A minibinder for ribosomal RNA small subunit methyltransferase D

The target, from Acidobacteriota, is this methyltransferase or one domain of it: MRIIAGRLKGRRLQQPPPGDLAIRPTSDRAREALFSILEARPRGAFVDLFAGTGAVGLEAWSRGFGPVICVERDPKAFALIQSNAQGTEVQALRADVRRLRKDAFGGVAVLFGDPPYAEAAASLEAVAPNLDAWMDPEGLLVWESAERGELPALPGWECFDQRRYGAACFHFCRRR

Our starting binder has 63 residues: MTAEERLFAFLRRQYPEITPADQAEYRRLLAEFEKGGEPSEEFKRELRLLSFKVFVKDYNRRQ

Structure prediction before any mutation:
Amino acid sequence: MRIIAGRLKGRRLQQPPPGDLAIRPTSDRAREALFSILEARPRGAFVDLFAGTGAVGLEAWSRGFGPVICVERDPKAFALIQSNAQGTEVQALRADVRRLRKDAFGGVAVLFGDPPYAEAAASLEAVAPNLDAWMDPEGLLVWESAERGELPALPGWECFDQRRYGAACFHFCRRR
Amino acid sequence: MTAEERLFAFLRRQYPEITPADQAEYRRLLAEFEKGGEPSEEFKRELRLLSFKVFVKDYNRRQ
């Protein structure tokens, strides 16, 4: 897997051995499509809540987003993020997203989440109370699911667009 | 409360426990903010960078 564009273009990212970690990597096509959609956005703070090997967060940093935080609870995946982020300003946070506090972030321009499908609803429900504190008023929430239109309720937030790329469905939400 | 004001409130709570270098950066950013006017995009980026760095260090330390 390689960074597609920006100041890290062509950087090869370390991956876990097959079967070693339950990481669902975002395909190159899906990541390219995501950042094509984000091209019109201001280059502000970017948080990747289920970062895996850091591919999405590193792509964001490469394309000029910053500061970037990659969140991952698994110690082996966390170590891969640290290795893949060498020479960058990307921060790695070893945390369970469901236990993050309201003061974890502030002024976030893009909050990205692609949880394991089994955790998708619970994870979004857990972060939803924090969104007002974490997000810039004009910030964008991007949530990946396998199924279009099946997000938990997000009071105060409008999910205004959905895009499919293979098995991935990205939901785009903003403050009402 | 603005995003900047919230970030400064967080950093103020952390101030006694962060490095002298981060304390100095906090003081520089606060002095600039207190001059007033519309914060530049570069100022906002610098403030968020410090805030995220401080949060990550604090959280990882408490693991």

The site lies across target strands carrying Val47, Ile69 and Leu93, and neighbouring loops that include Pro67 and the stretch from Ala104 to Val108. The binder meets it mainly through its third helix. All structures here are computed rather than measured, as is every verdict on whether binding rises, falls or holds. Each trial mutates the best binder so far, which we call the template.

We begin with leucine 49 to alanine, predicted to bind far more tightly than the start. Both side chains rest on target Pro67 from the third helix, but binder Arg45 now gains a hydrogen bond to the backbone of target Arg43. Removing the branched leucine may let the helix settle better. This becomes the template.

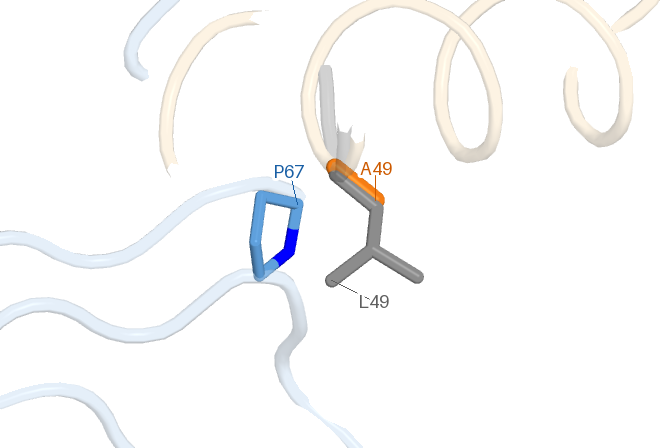
Leucine 49 to alanine beside Pro67, with the old side chain gray, the new one orange and the target blue. Only one of the repeated predictions is pictured each time, with dashes for its possible hydrogen bonds; some don't hold up in repeat predictions, and the text doesn't count them.

In terms of predicted binding, phenylalanine 52 to leucine is a large step backward. From the middle of the third helix, the ring reaches target Ala45, Pro67, Ile69 and Phe105, whereas leucine keeps only Pro67 and Phe105. Binder Arg45 and Arg48 also lose their hydrogen bonds to the target backbone. Leucine seems too small for this hydrophobic pocket.

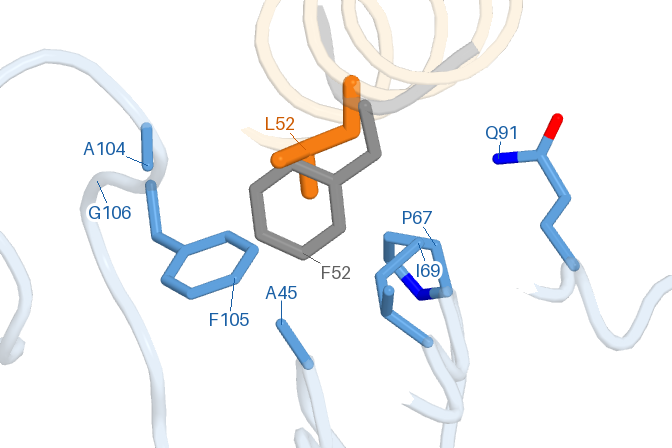
Phenylalanine 52 to leucine, among target Ala45, Pro67, Ile69 and Phe105.

With alanine 3 to leucine and phenylalanine 52 to tryptophan, the binder is expected to bind far more avidly. Tryptophan keeps the old ring's partners and adds target Val47, Val68 and Val108. In the first helix, Leu3 lies against target Gly106, where alanine only grazed Gly107. Binder Arg48 loses its hydrogen bond to target Gly107. A better-filled pocket is a plausible explanation, though we cannot divide the credit. Both mutations enter the template.

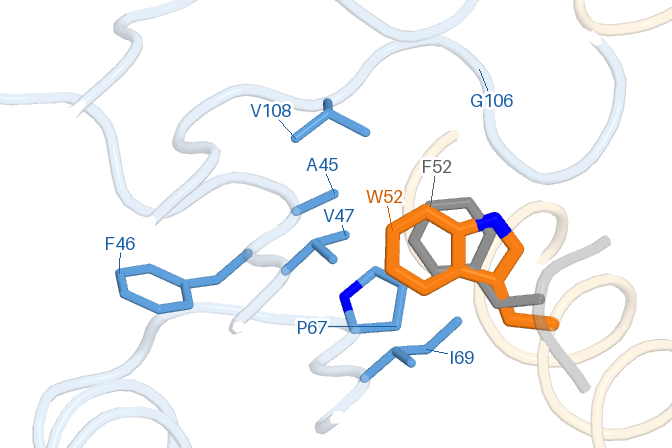
Phenylalanine 52 to tryptophan, among target Ala45, Val47, Pro67, Ile69 and Val108.

Leucine 7 to glutamate is predicted to tighten binding, and we carry it forward. Neither side chain makes lasting contact with the target from this first-helix position, so the effect is presumably indirect. Binder Arg48 does recover its hydrogen bond to the backbone of target Gly107.

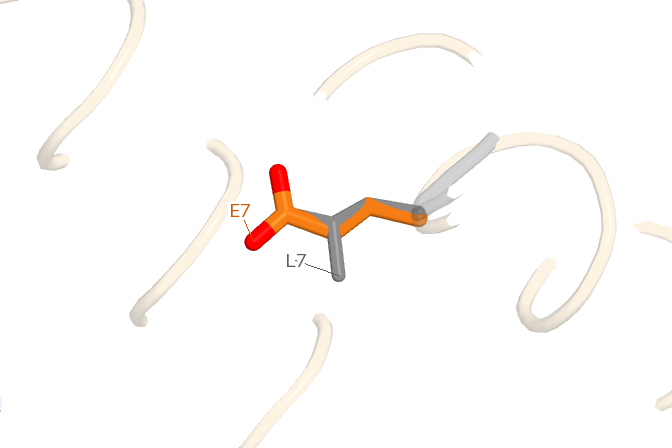
Leucine 7 to glutamate, with no target residue near enough to show.

Arginine 48 to asparagine is a major setback for computed binding. This third-helix arginine lies along target Pro67 and Gly107 and hydrogen-bonds to the backbone of Gly106 and Gly107. Asparagine is probably too short to span those loops, and the variant cannot be placed reliably on the target.

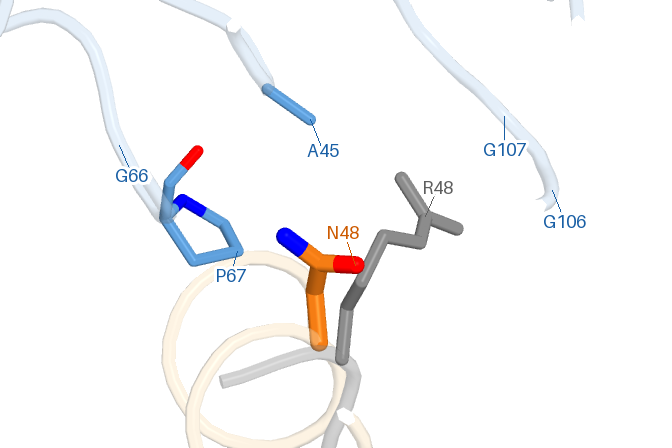
Arginine 48 to asparagine, overlaid on the template's pose near target Pro67, Gly106 and Gly107.

With valine 56 to lysine, we expect much weaker binding. One turn beyond binder Trp52, valine nestles among target Ile69, Gln91 and Leu93. Lysine would bring a long, charged chain into that largely nonpolar spot, which may be why no convincing complex emerges.

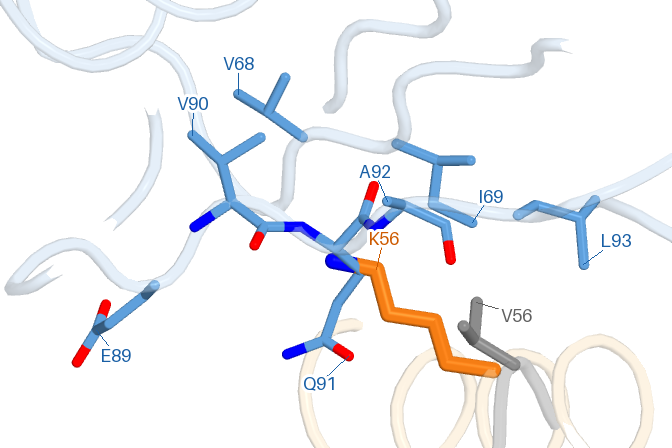
Valine 56 to lysine, overlaid on the template's pose near target Ile69, Gln91 and Leu93.

Leucine 3 to isoleucine is predicted to be about indistinguishable from the template. Either isomer sits against target Gly106, suggesting that the exact branching matters little. Leucine stays.

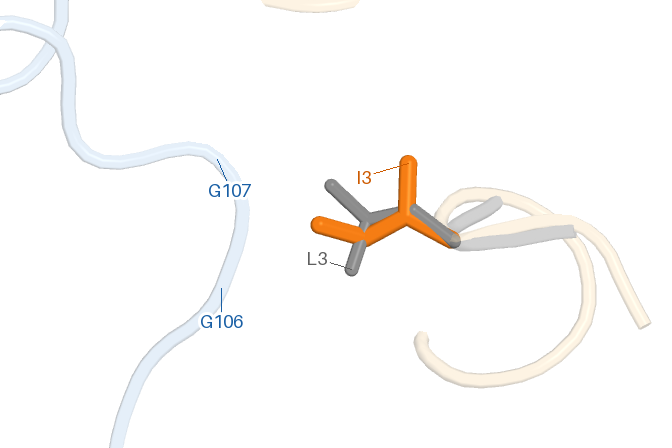
Leucine 3 to isoleucine, beside target Gly106 and Gly107.

For modelled binding, tyrosine 59 to phenylalanine is a large loss. Near the end of the third helix, tyrosine touches target Leu93, Ala95 and Leu100. Without the hydroxyl, the Leu100 contact goes. Further away, binder Trp52 parts from target Phe105, and binder Arg45 loses its bond to target Arg43. The hydroxyl may help seat the whole helix, although it shows no hydrogen bond to the target.

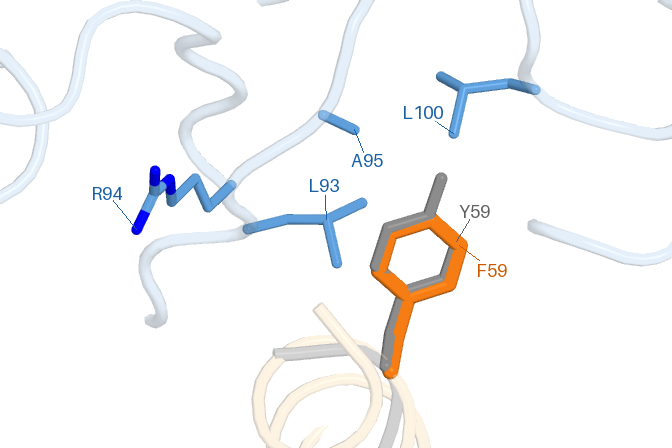
Tyrosine 59 to phenylalanine, beside target Leu93, Ala95 and Leu100.

With lysine 53 to glutamine, the binder is expected to hold on much as before. Both side chains lean on target Gln91 from the third helix, so the positive charge appears dispensable. The template is unchanged.

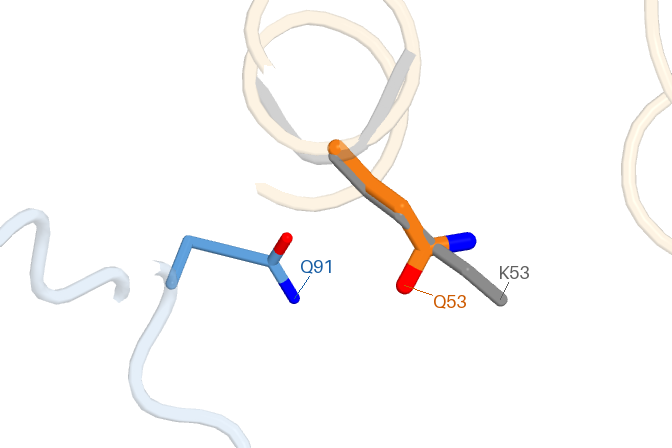
Lysine 53 to glutamine, beside target Gln91.

Alanine 49 to arginine is neither a gain nor a loss in predicted binding. It trades contact with target Pro67 for a salt bridge to target Glu89. Salt bridges exposed to water often yield little, which may apply here. We keep alanine.

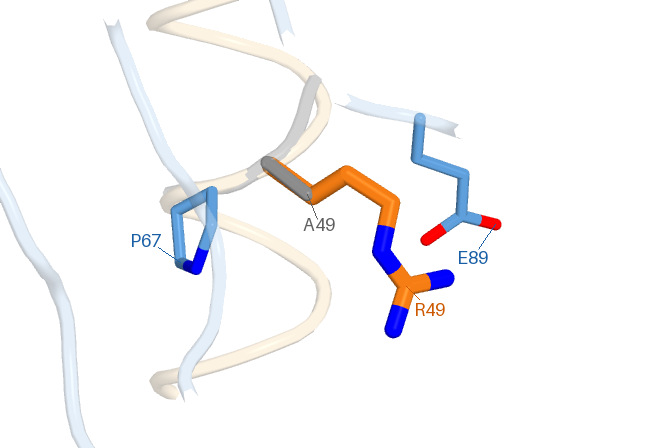
Alanine 49 to arginine, with target Pro67 and Glu89.

Isoleucine 18 to methionine, together with alanine 49 to lysine, is computed to bind about as well as the template. Binder position 18 lies in a loop and makes no persistent target contact either way. Lysine both touches target Pro67 and pairs with Glu89, so length alone seems not to explain leucine's poorer showing at 49. Neither mutation is kept.

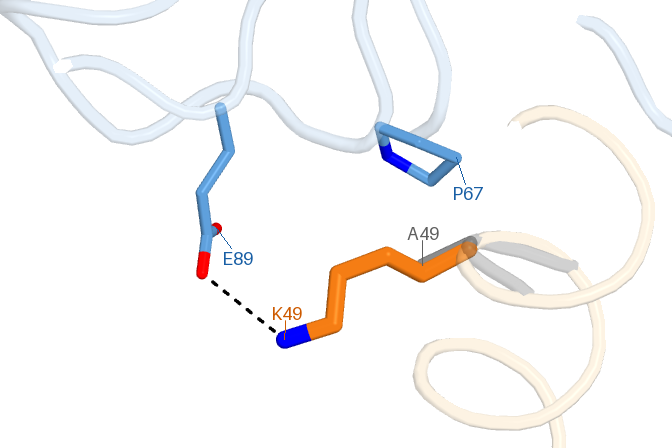
Alanine 49 to lysine, with target Pro67 and Glu89.

With arginine 48 to aspartate and valine 56 to methionine, predicted binding falls sharply, and the binder's placement becomes uncertain. Aspartate cannot donate arginine's hydrogen bonds to target Gly106 and Gly107, while methionine may crowd target Ile69 and Leu93. Either mutation, or both, could be responsible.

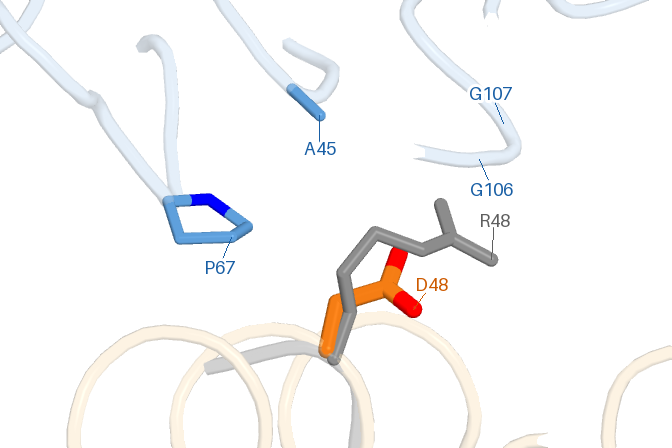
Arginine 48 to aspartate, overlaid on the template's pose near target Pro67, Gly106 and Gly107.

Arginine 6 to tyrosine, paired with valine 56 to aspartate, is predicted to bind far more loosely, with no dependable arrangement on the target. The first-helix arginine only brushes target Phe105 and Gly106. Suspicion therefore falls on burying aspartate's charge against target Ile69 and Leu93, though this trial does not isolate it.

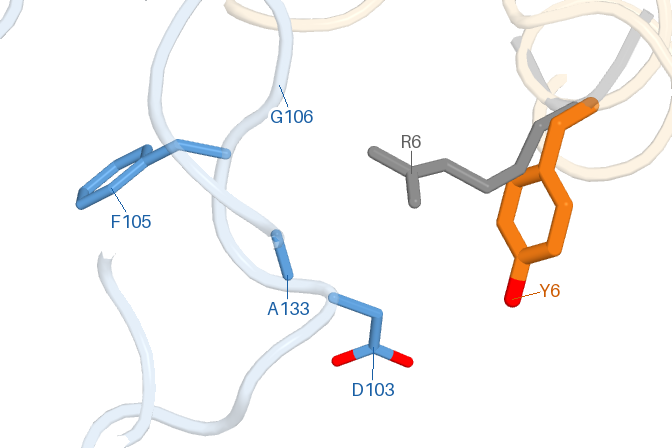
Arginine 6 to tyrosine, overlaid on the template's pose near target Asp103, Phe105 and Gly106.

Valine 56 to glutamine is a long step backward in computed binding. Valine's fit against target Ile69, Gln91 and Leu93 gives way to an ill-defined complex. Glutamine is neutral, so charge cannot be the only difficulty here; length or polarity probably matters too.

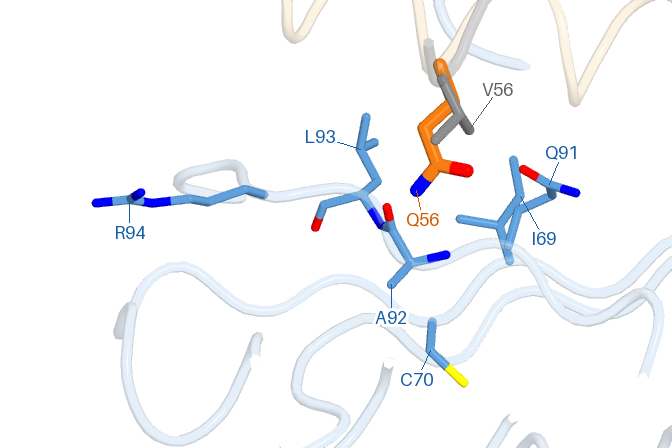
Valine 56 to glutamine, overlaid on the template's pose near target Ile69, Gln91 and Leu93.

With asparagine 60 to leucine, the binder is expected to bind far less avidly. At the end of the third helix, asparagine touches target Phe78 and hydrogen-bonds to the backbone of Ala92 and Arg94. Leucine is similar in size but cannot make those bonds, a likely reason why the variant finds no clear position.

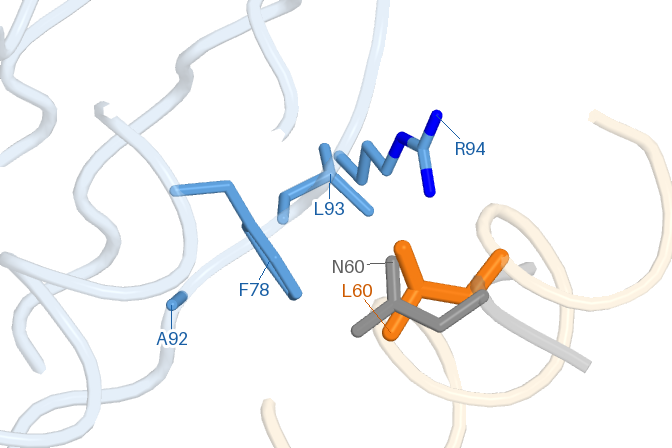
Asparagine 60 to leucine, overlaid on the template's pose near target Phe78, Ala92 and Arg94.

Arginine 45 to leucine plus lysine 53 to glutamate is predicted to be much weaker than the template, and yields no trustworthy complex. Although close to the like charge of target Arg7, this third-helix arginine rests on target Gly66 and bonds to the backbone of Arg43 and Gly64. Leucine would forfeit those bonds, but glutamate beside target Gln91 may share the blame.

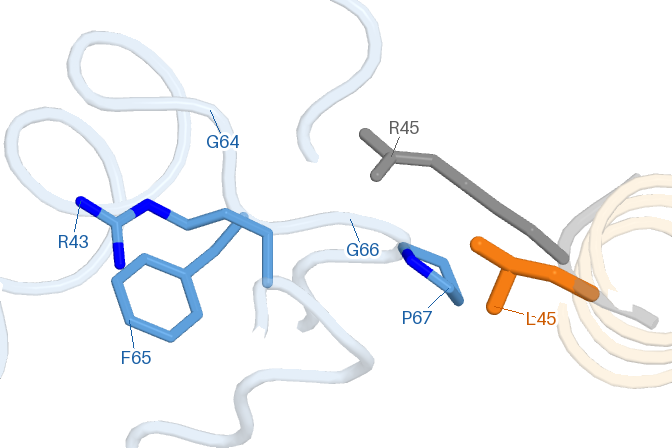
Arginine 45 to leucine, near target Arg43, Gly64 and Gly66.

In terms of modelled binding, valine 56 to phenylalanine is a steep decline, and the variant has no reliable placement. The ring is hydrophobic, but apparently too bulky for valine's space among target Ile69, Gln91 and Leu93.

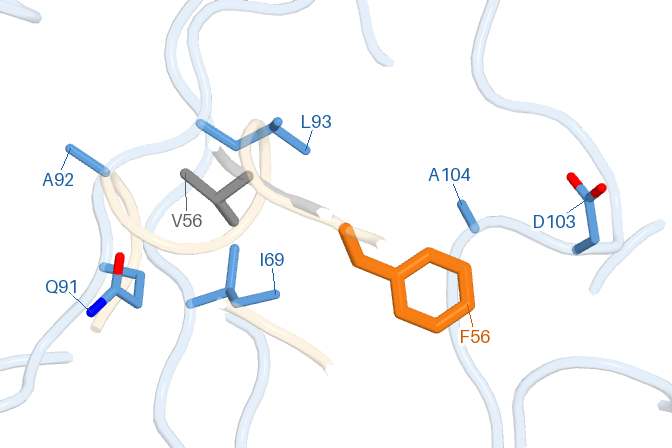
Valine 56 to phenylalanine, overlaid on the template's pose near target Ile69, Gln91 and Leu93.

The best design in the series therefore combines alanine 3 to leucine, leucine 7 to glutamate, leucine 49 to alanine and phenylalanine 52 to tryptophan. Its interface is modelled with confidence, and it is predicted to bind far better than the start.

Here is its sequence: MTLEEREFAFLRRQYPEITPADQAEYRRLLAEFEKGGEPSEEFKRELRALSWKVFVKDYNRRQ

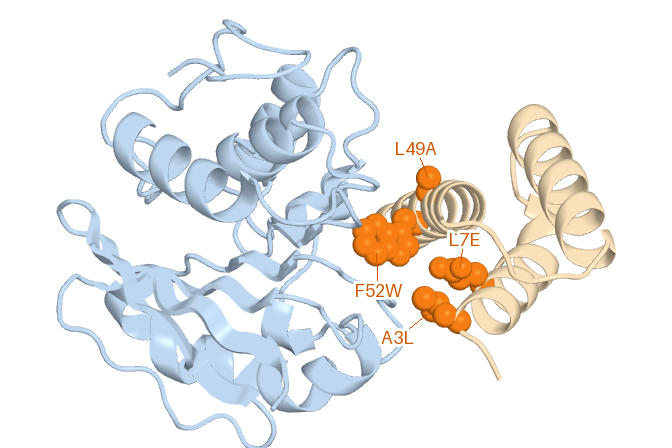
The final complex, with the target pale blue, the binder pale orange and side chains that differ from the start as orange spheres.

So what does this target want? The predictions favor an interface carried by the binder's third helix. At its centre are a large aromatic at 52, with tryptophan in the best design, and a compact, nonpolar valine at 56, followed by tyrosine at 59. Around them, Arg45, Arg48 and Asn60 supply hydrogen bonds to the target backbone, although Arg45 is tested only in a paired mutation. There is more freedom elsewhere in the binder: alanine, arginine or lysine at 49, lysine or glutamine at 53, and leucine or isoleucine at 3, with glutamate preferred over leucine at 7. The same predictions argue against leucine at 49 or 52, removing the hydroxyl at 59, giving up the backbone hydrogen bonds, and putting anything larger or more polar than valine at 56.